# Tuning a minibinder against a bacterial ferritin

The target is ferritin from a Bacteroidota bacterium.

Target sequence: MLSQKIEEICNRQVEREGYSFILYLAMASWAETRGYPGIARWLYAQADEEKMHMLKFIAYINERGGRAVIPTFRKPPEEYESVQKLFTEVLKHEQFITGSIHEIVERCLEEKDYTTHNWVQWFVTEQIEEESSVMDILDKLNLVGEKNMYMFDRDIFGLRSEAEPEG

Starting binder: RNITLSDLLDLLREEFPGDEAIAKRYLKELVDMAKNYRNMPEPSERIYKALRRYFEFLFKDSGQEFESKESFERFMDDLANYDDLENF

Structure prediction before any mutation:
């Protein structure tokens, strides 16, 4: 059974992961209208992963005797100055989510909820990979430059680790 | 088998048959990227690994790889110095 404090912070994460889904969906839509179908495809795939993260929290809360509550979500931005700025915002958001996951870890230790502590470690590991993949993208964008986006857009989706089998 | 500049040029010719303008644009973007990499005083290990993985991804169907970091660095230098786009 979840304590009230653990239930509350997990429900906060439902909102935060759900917003991640909406945010990446809005970014993907923007990328399509800017003529970046490869980047859009990458962002749509990322949005699907964030939806899965939200659903994992919902299922866990309900399984452990809590009640997941689906909140209203903020409207994400509609416009971005550039692809580079867009991915800068992706990194900032993933760092915010990492901080949120670490707050859950801290709360679990305070509440001595070792079951939830163990369960949330999957997200701790996932965030390492999420941040790393976005940093790789930003490194490439810095080398490609905004004038030379054809190559980057064509190839970015094929480089996703989640689109390929492990090993 | 180690990836070379000649292999890249052949790959691009095969990828865009009948569309030399797109192939040349792609090659020019790769040349520019290689020049930017060369101009970095100390490229991080992250940048090296990301670019190595990117070029190896382009050759995934043949299974070609770079034999070493030194092979990758020579490839990038050759690419940065490529100056024959008009005859590509």
């Amino acid at each position: 059974m979840l304590s009230q404090k653990i239930e509350e912070i997990c429900n906060r994460q439902v909102e935060r992961e759900g917003y991640s889904f909406i945010l990446y969906l809005a970014m993907a839509s923007w990328a399509e209208t800017r003529g970046y179908p490869g980047i859009a495809r990458w962002l749509y795939a990322q949005a699907d992963e964030e939806k899965m993260h939200m659903l994992k929290f919902i299922a866990y809360i309900n399984e452990r005797g809590g009640r997941a509550v689906i909140p209203t979500f903020r409207k994400p931005p509609e416009e971005y100055e550039s692809v580079q700025k867009l991915f800068t915002e992706v990194l900032k958001h993933e760092q915010f989510i990492t901080g949120s996951i670490h707050e859950i870890v801290e709360r679990c230790l305070e509440e001595k909820d070792y079951t939830t502590h163990n369960w949330v470690q999957w997200f701790v590991t996932e965030q390492i990979e999420e941040e790393s993949s976005v940093m790789d993208i930003l490194d490439k964008l810095n080398l490609v430059g905004e004038k030379n986006m054809y190559m980057f857009d064509r190839d970015i989706f094929g480089l996703r680790s989640e689109a390929e089998p492990e090993g | 088998r180690n990836i070379t500049l000649s292999d890249l040029l052949d790959l691009l010719r095969e990828e865009f048959p009948g569309d030399e303008a797109i192939a040349k644009r792609y090659l020019k973007e790769l040349v520019d990227m290689a020049k930017n990499y060369r101009n970095m005083p100390e490229p991080s290990e992250r940048i090296y690994k990301a670019l190595r993985r990117y070029f190896e991804f382009l050759f995934k169907d043949s299974g070609q790889e770079f034999e070493s970091k030194e092979s990758f660095e020579r490839f990038m230098d050759d690419l940065a110095n490529y100056d024959d786009l008009e005859n590509f």

All the structures here, and all the effects on binding, are computed predictions that no experiment has tested.

## 1. A50V

Were the binder to take on A50V, the predicted result would be a large improvement in binding. On the binder's helix 3, alanine and valine both rest against the target's Asp136. Binder Met33 now reaches target Lys140, and binder Arg46 adds contacts with target Met135 and Asp136. The slightly larger valine may fill spare room and help its neighbors settle. This candidate becomes the template, the best design so far, on which further mutations are made.

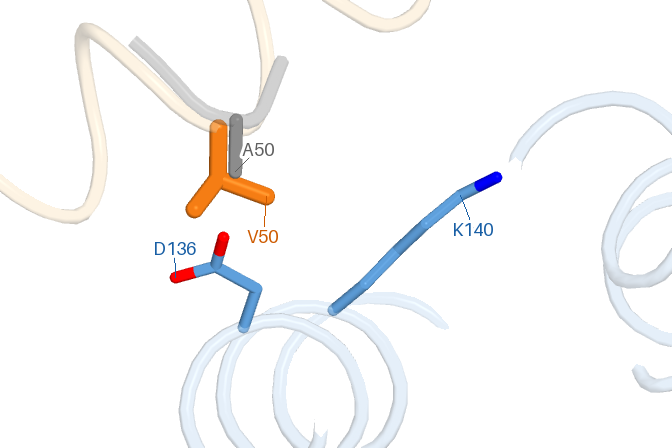
A50V beside target Asp136 and Lys140, with the old side chain in gray, the new one in orange and target residues in blue. Dashes in these pictures mark polar contacts in a single prediction; the text goes by what most predictions agree on, which may be fewer bonds.

## 2. E29Q+R53G+F57Y

Here's the takeaway for E29Q+R53G+F57Y: predicted binding deteriorates sharply. In the template, Glu29 on helix 2 hydrogen-bonds to the target backbone at Tyr150 and Met151, while Arg53 and Phe57 on helix 3 engage the region around target Leu159. The candidate cannot be placed reliably and is dropped. Neutral glutamine may grip that backbone less well, and glycine may loosen helix 3.

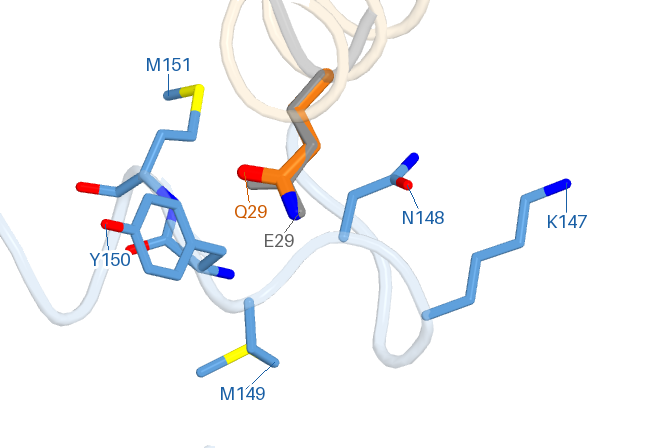
E29Q overlaid on the template's pose, with target Lys147, Asn148, Met149, Tyr150 and Met151.

## 3. F16L+L30F+D32G

With F16L+L30F+D32G in place, modeled binding falls steeply. The template's Phe16, in a loop, lies against target Arg154. On helix 2, its Leu30 touches target Met151 and its Asp32 hydrogen-bonds to target Asn148. No dependable complex emerges, so crowding at position 30 and a floppier helix are only possible explanations. The template stays.

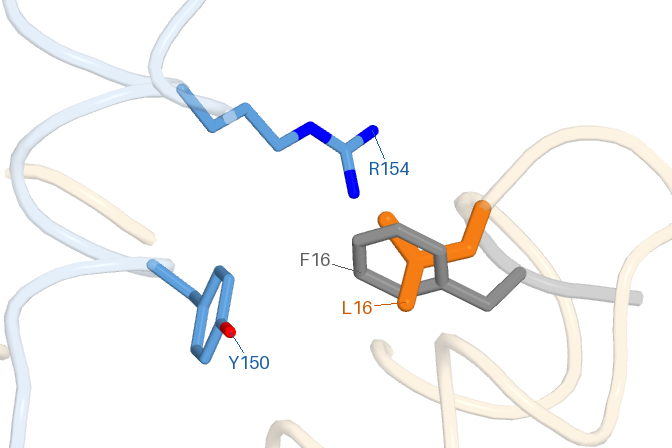
F16L with target Tyr150 and Arg154.

## 4. Y54Q

Were the binder to adopt Y54Q, little change in binding would be expected. Tyr54 on helix 3 spreads across the target's Lys140, Met151, Asp155 and Leu159, hydrogen-bonding to Asp155. Glutamine gives up much of that packing but keeps the hydrogen bond and adds another to Lys140. The polar gain appears to offset the lost ring, and the template is unchanged.

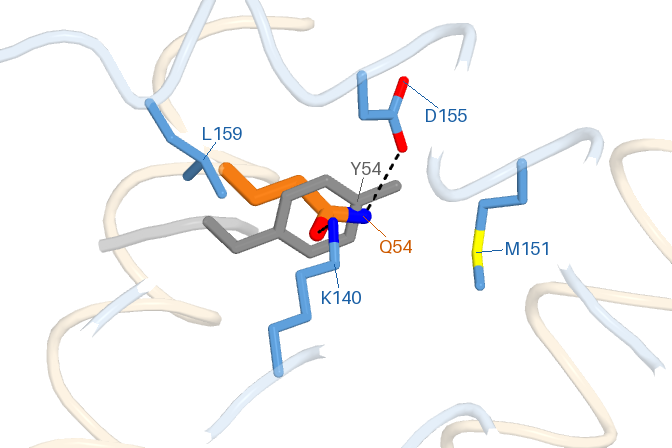
Y54Q among target Lys140, Met151, Asp155 and Leu159.

## 5. R46I

For R46I, the takeaway is that computed binding deteriorates badly. The binder's Arg46, on helix 3, forms salt bridges with target Asp136 and Asp139 and hydrogen-bonds to the target backbone at Ser132 and Met135. Isoleucine can do neither, and the candidate finds no convincing position. Since this mutation comes alone, it is good evidence that arginine suits this acidic patch. Arg46 stays.

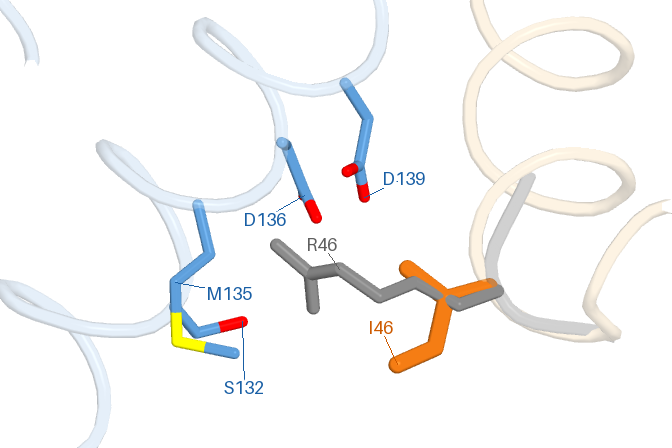
R46I overlaid on the template's pose, with target Ser132, Met135, Asp136 and Asp139.

## 6. F57Y

With F57Y in place, predicted binding stays about level. Either ring on helix 3 covers the target's Asp155, Gly158 and Leu159, though tyrosine drops a contact with Glu162 and its hydroxyl makes no hydrogen bond to the target. The template keeps phenylalanine. This tolerance suggests that candidate 2 suffered mainly from E29Q, R53G or both.

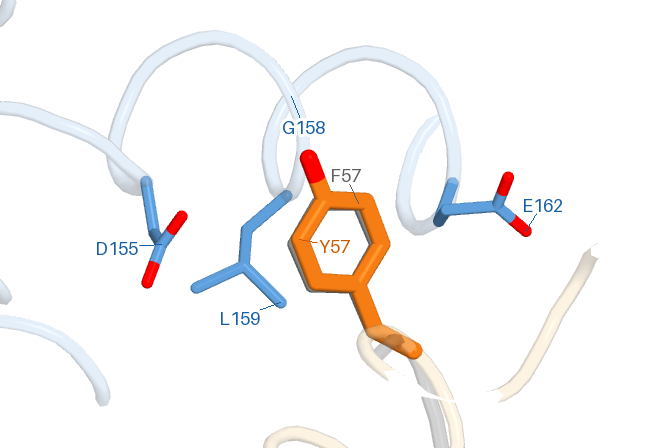
F57Y beside target Asp155, Gly158, Leu159 and Glu162.

## 7. I22L+K49R+Y54Q

Were the binder to take on I22L+K49R+Y54Q, the modeled result would be better binding. Leu22 on helix 2 meets target Tyr150 as isoleucine did, and position 49 on helix 3 has no lasting target contact before or after. Binder Gln54 again links target Lys140 and Asp155. Y54Q was about neutral alone, so the gain probably involves the other mutations or the combination, though the contacts don't show how. All three enter the template.

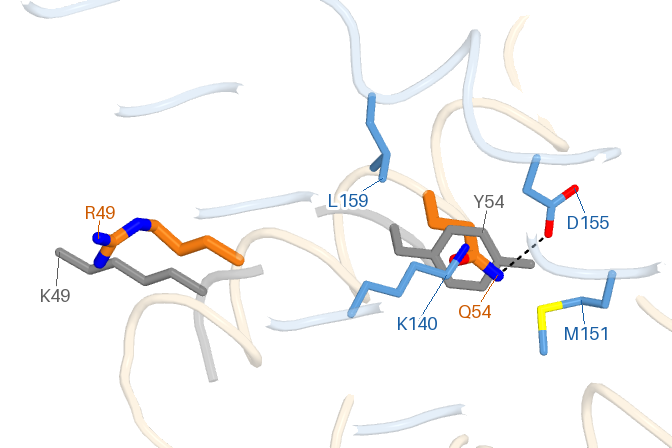
Y54Q and K49R, with target Lys140, Met151, Asp155 and Leu159.

## 8. E29H+D32S+R46K

Here's the takeaway for E29H+D32S+R46K: binding is predicted to be far weaker. The binder shifts to a different pose, where its His29 hydrogen-bonds to target Asn118 and its Ser32 and Lys46 have no consistent partners. Both Glu29's backbone hydrogen bonds and Arg46's salt bridges are gone. Keeping a positive charge at position 46 is not enough in this combination, and the candidate is set aside.

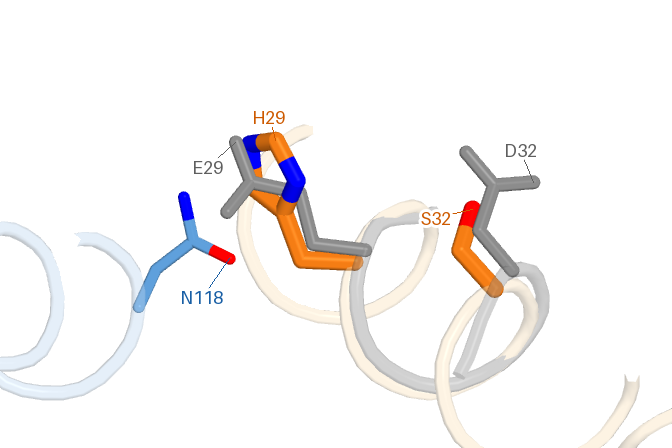
E29H and D32S with target Asn118, the old binder overlaid on the new pose.

## 9. E29I+Y37F+V50I

With E29I+Y37F+V50I in place, computed binding plunges. The model cannot settle on a complex. Isoleucine's side chain cannot replace the hydrogen bonds of binder Glu29, which is a plausible cause. However, binder Tyr37 on helix 2 touches target Leu143, and binder Val50 nestles among target Asp136, Lys140 and Leu159, so those changes could contribute too. None is kept.

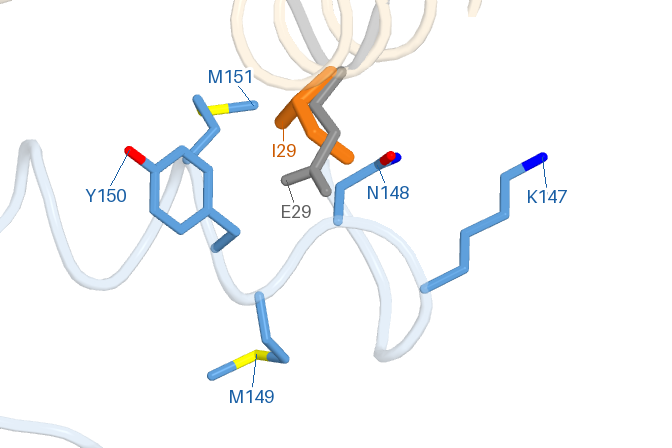
E29I overlaid on the template's pose, with the target stretch from Lys147 to Met151.

## 10. L51V+Q54N+F57S

Were the binder to carry L51V+Q54N+F57S, a loss of binding would be expected. All three mutations shorten side chains on helix 3. Binder Asn54 still hydrogen-bonds to target Lys140 and Asp155, but Val51 only grazes target Leu143, and Ser57 hardly reaches target Gly158, where the ring used to lie. Thinner packing along the helix may explain the decline. The template stands.

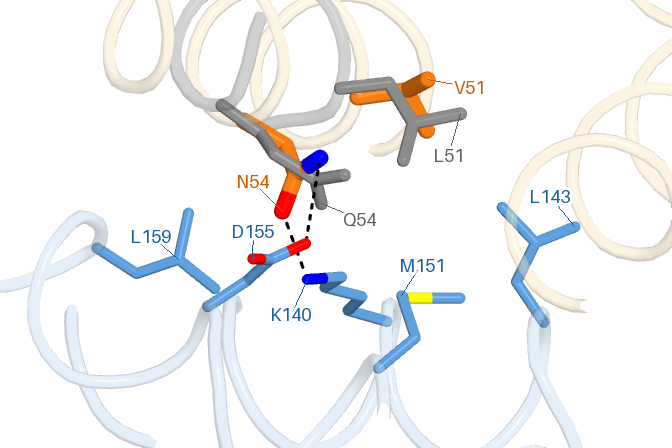
Q54N and L51V, with target Lys140, Leu143, Met151, Asp155 and Leu159.

## 11. L51V

The takeaway for L51V alone is that predicted binding improves. The contacts don't explain why: leucine rests against target Lys140 and Leu143, while valine merely brushes Leu143. The mutation joins the template. Its result points to Q54N, F57S or both as the likely trouble in candidate 10, and shows how a useful change can hide in a losing combination.

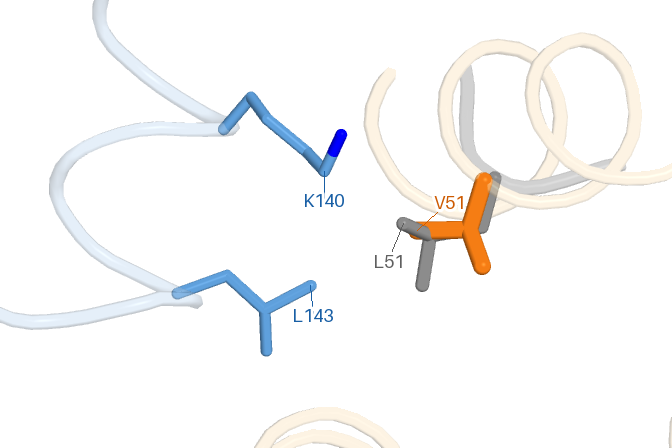
L51V beside target Lys140 and Leu143.

## 12. E29K+L30M+D32N

With E29K+L30M+D32N in place, modeled binding falls a long way. These helix 2 positions face the target between Lys147 and Met151, and changing them leaves no trustworthy placement. Backbone NH groups suit an acceptor such as glutamate, whereas lysine is a positively charged donor. E29K is therefore the leading suspect, though it is not isolated. The template is retained.

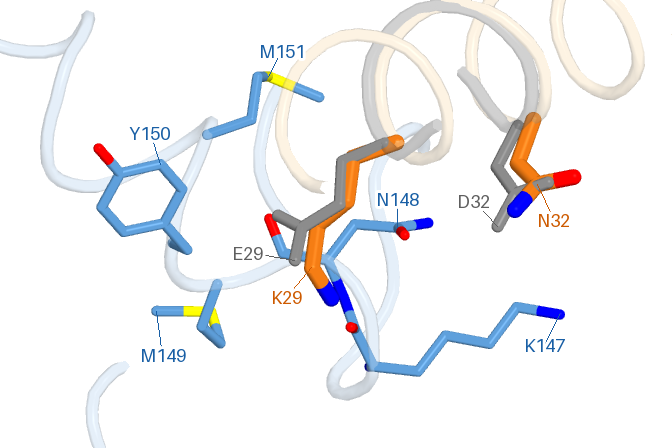
E29K and D32N overlaid on the template's pose, with target residues Lys147 through Met151.

## 13. E29L+R49H+V50D

Were the binder to take on E29L+R49H+V50D, the predicted result would be a severe loss of binding. The complex becomes uncertain, and each mutation offers a possible reason. Leucine lacks Glu29's carboxylate, histidine is a poor substitute in the salt bridge that binder Arg49 now makes with target Asp136, and V50D brings a negative charge near that same aspartate. The candidate is discarded.

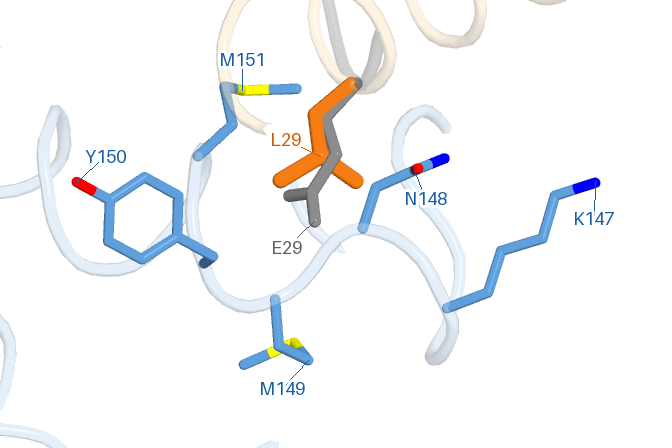
E29L overlaid on the template's pose, with target residues Lys147 through Met151.

## 14. F16Y+Y26R+S44G

Here's the takeaway for F16Y+Y26R+S44G: computed binding deteriorates greatly. The template's Tyr26, on helix 2, lies among target Tyr150, Met151, Arg154 and Asp155, hydrogen-bonding to the last. Arginine removes the ring and might repel Arg154. The binder's loop positions 16 and 44, near target Arg154 and Asp139 respectively, could also matter. With no reliable structure the cause stays open, and the template carries on.

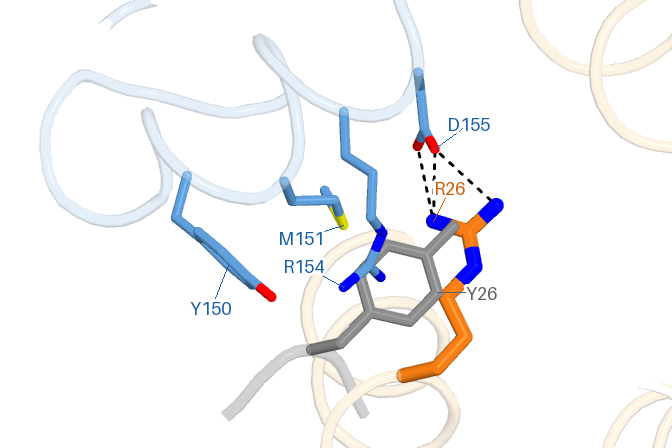
Y26R with target Tyr150, Met151, Arg154 and Asp155.

## 15. E20P+R25L+M40I

With E20P+R25L+M40I in place, predicted binding rises. On helix 2, Leu25 takes over arginine's contact with target Tyr150, while Pro20 has no stable target partner. Ile40, in a binder loop, skims target Leu143 as methionine did. Elsewhere, binder Asp32 regains its hydrogen bond to target Asn148. Leucine may suit the aromatic surface, and proline may steady the start of the helix, but no mutation can be credited alone. This is the new template.

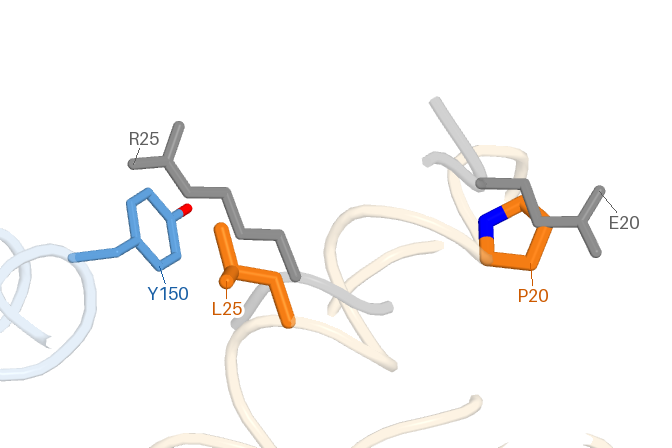
R25L and E20P, with target Tyr150.

## 16. E15Y+L25A+E29L

Were the binder to adopt E15Y+L25A+E29L, much weaker binding would be expected. The mutations remove the charge that pairs Glu15 on helix 1 with target Arg154, trim the side chain facing target Tyr150, and again strip away binder Glu29's hydrogen-bonding group. Any of these could explain why no credible complex forms. The template keeps all three residues.

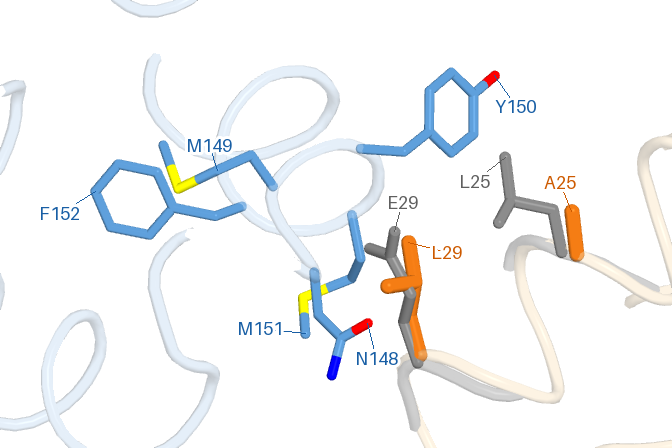
E29L and L25A overlaid on the template's pose, with target residues Asn148 through Phe152.

## 17. Y26L+V51M+R52Y

For Y26L+V51M+R52Y, the takeaway is that modeled binding deteriorates. Binder Leu26 still touches target Met151 and Arg154 but loses Tyr150 and the hydrogen bond to Asp155. The binder's Glu15 salt bridge and Phe16 contact with target Arg154 also disappear. On helix 3, Met51 reaches target Leu143, while Tyr52 makes no regular contact. Losing Tyr26 is a reasonable but unproven explanation, and the candidate is not kept.

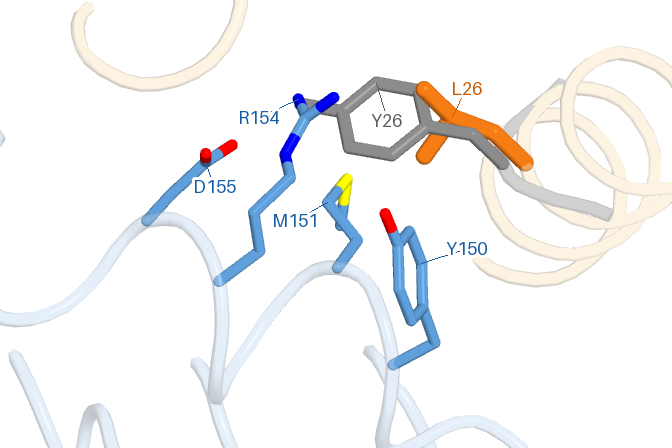
Y26L beside target Tyr150, Met151, Arg154 and Asp155.

## 18. V50M

With V50M in place, predicted binding falls. Valine sits against target Asp136 and Lys140, whereas the longer methionine keeps Lys140 but trades Asp136 for Asp139. Together with A50V, this suggests a space that alanine underfills and a long, flexible chain fits poorly. Val50 stays.

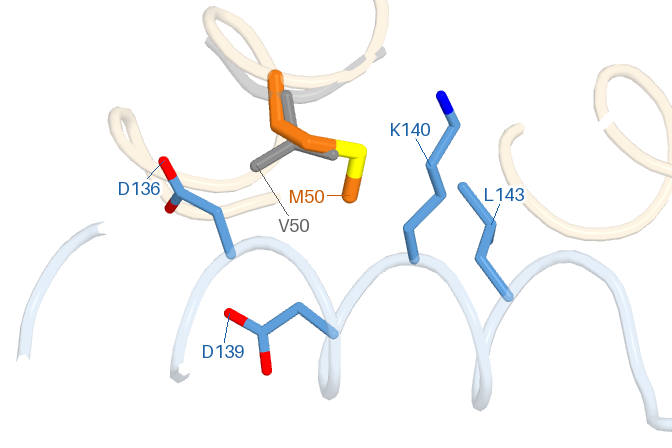
V50M with target Asp136, Asp139, Lys140 and Leu143.

## What this target wants from a binder

The best design is candidate 15, which carries E20P+I22L+R25L+M40I+K49R+A50V+L51V+Y54Q. It is predicted to bind far better than the starting binder, and its interface is modeled with confidence.

Final binder: RNITLSDLLDLLREEFPGDPALAKLYLKELVDMAKNYRNIPEPSERIYRVVRRQFEFLFKDSGQEFESKESFERFMDDLANYDDLENF

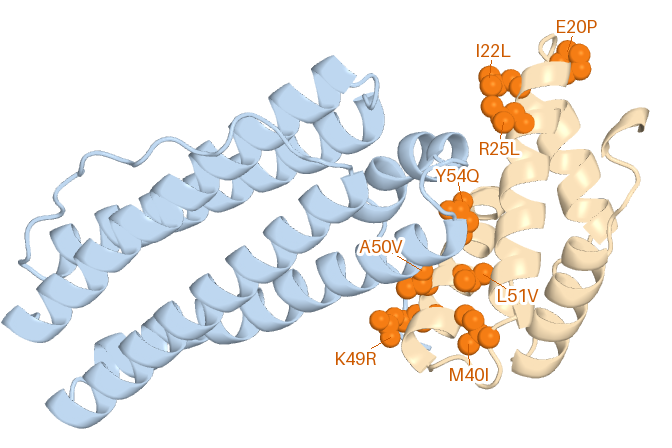
The final complex, with the target in pale blue, the binder in pale orange and side chains that differ from the start as orange spheres.

On binder helix 3, the predictions favor arginine at 46 facing target Asp136 and Asp139, with binder Arg49 and Arg53 also pairing with Asp136. They favor compact valines at 50 and 51, each supported by a single mutation. Position 54 accepts tyrosine or glutamine, both hydrogen-bonding to target Asp155, and position 57 accepts phenylalanine or tyrosine.

On helix 2, they favor Glu29 against the backbone of target Tyr150 and Met151, with the binder's Tyr26 alongside. Hydrophobic binder residues Leu22, Leu25, Leu30 and Met33 cover the target's Tyr150, Met151 and Leu143. Nearby, binder Glu15 and Phe16 hold target Arg154.

The predictions argue against isoleucine at 46 and methionine at 50. Less directly, they discourage giving up the rings at 26 and 57 or placing an acid beside target Asp136. Replacing Glu29 also looks risky: it is never mutated alone, but every candidate without it is predicted to bind far worse.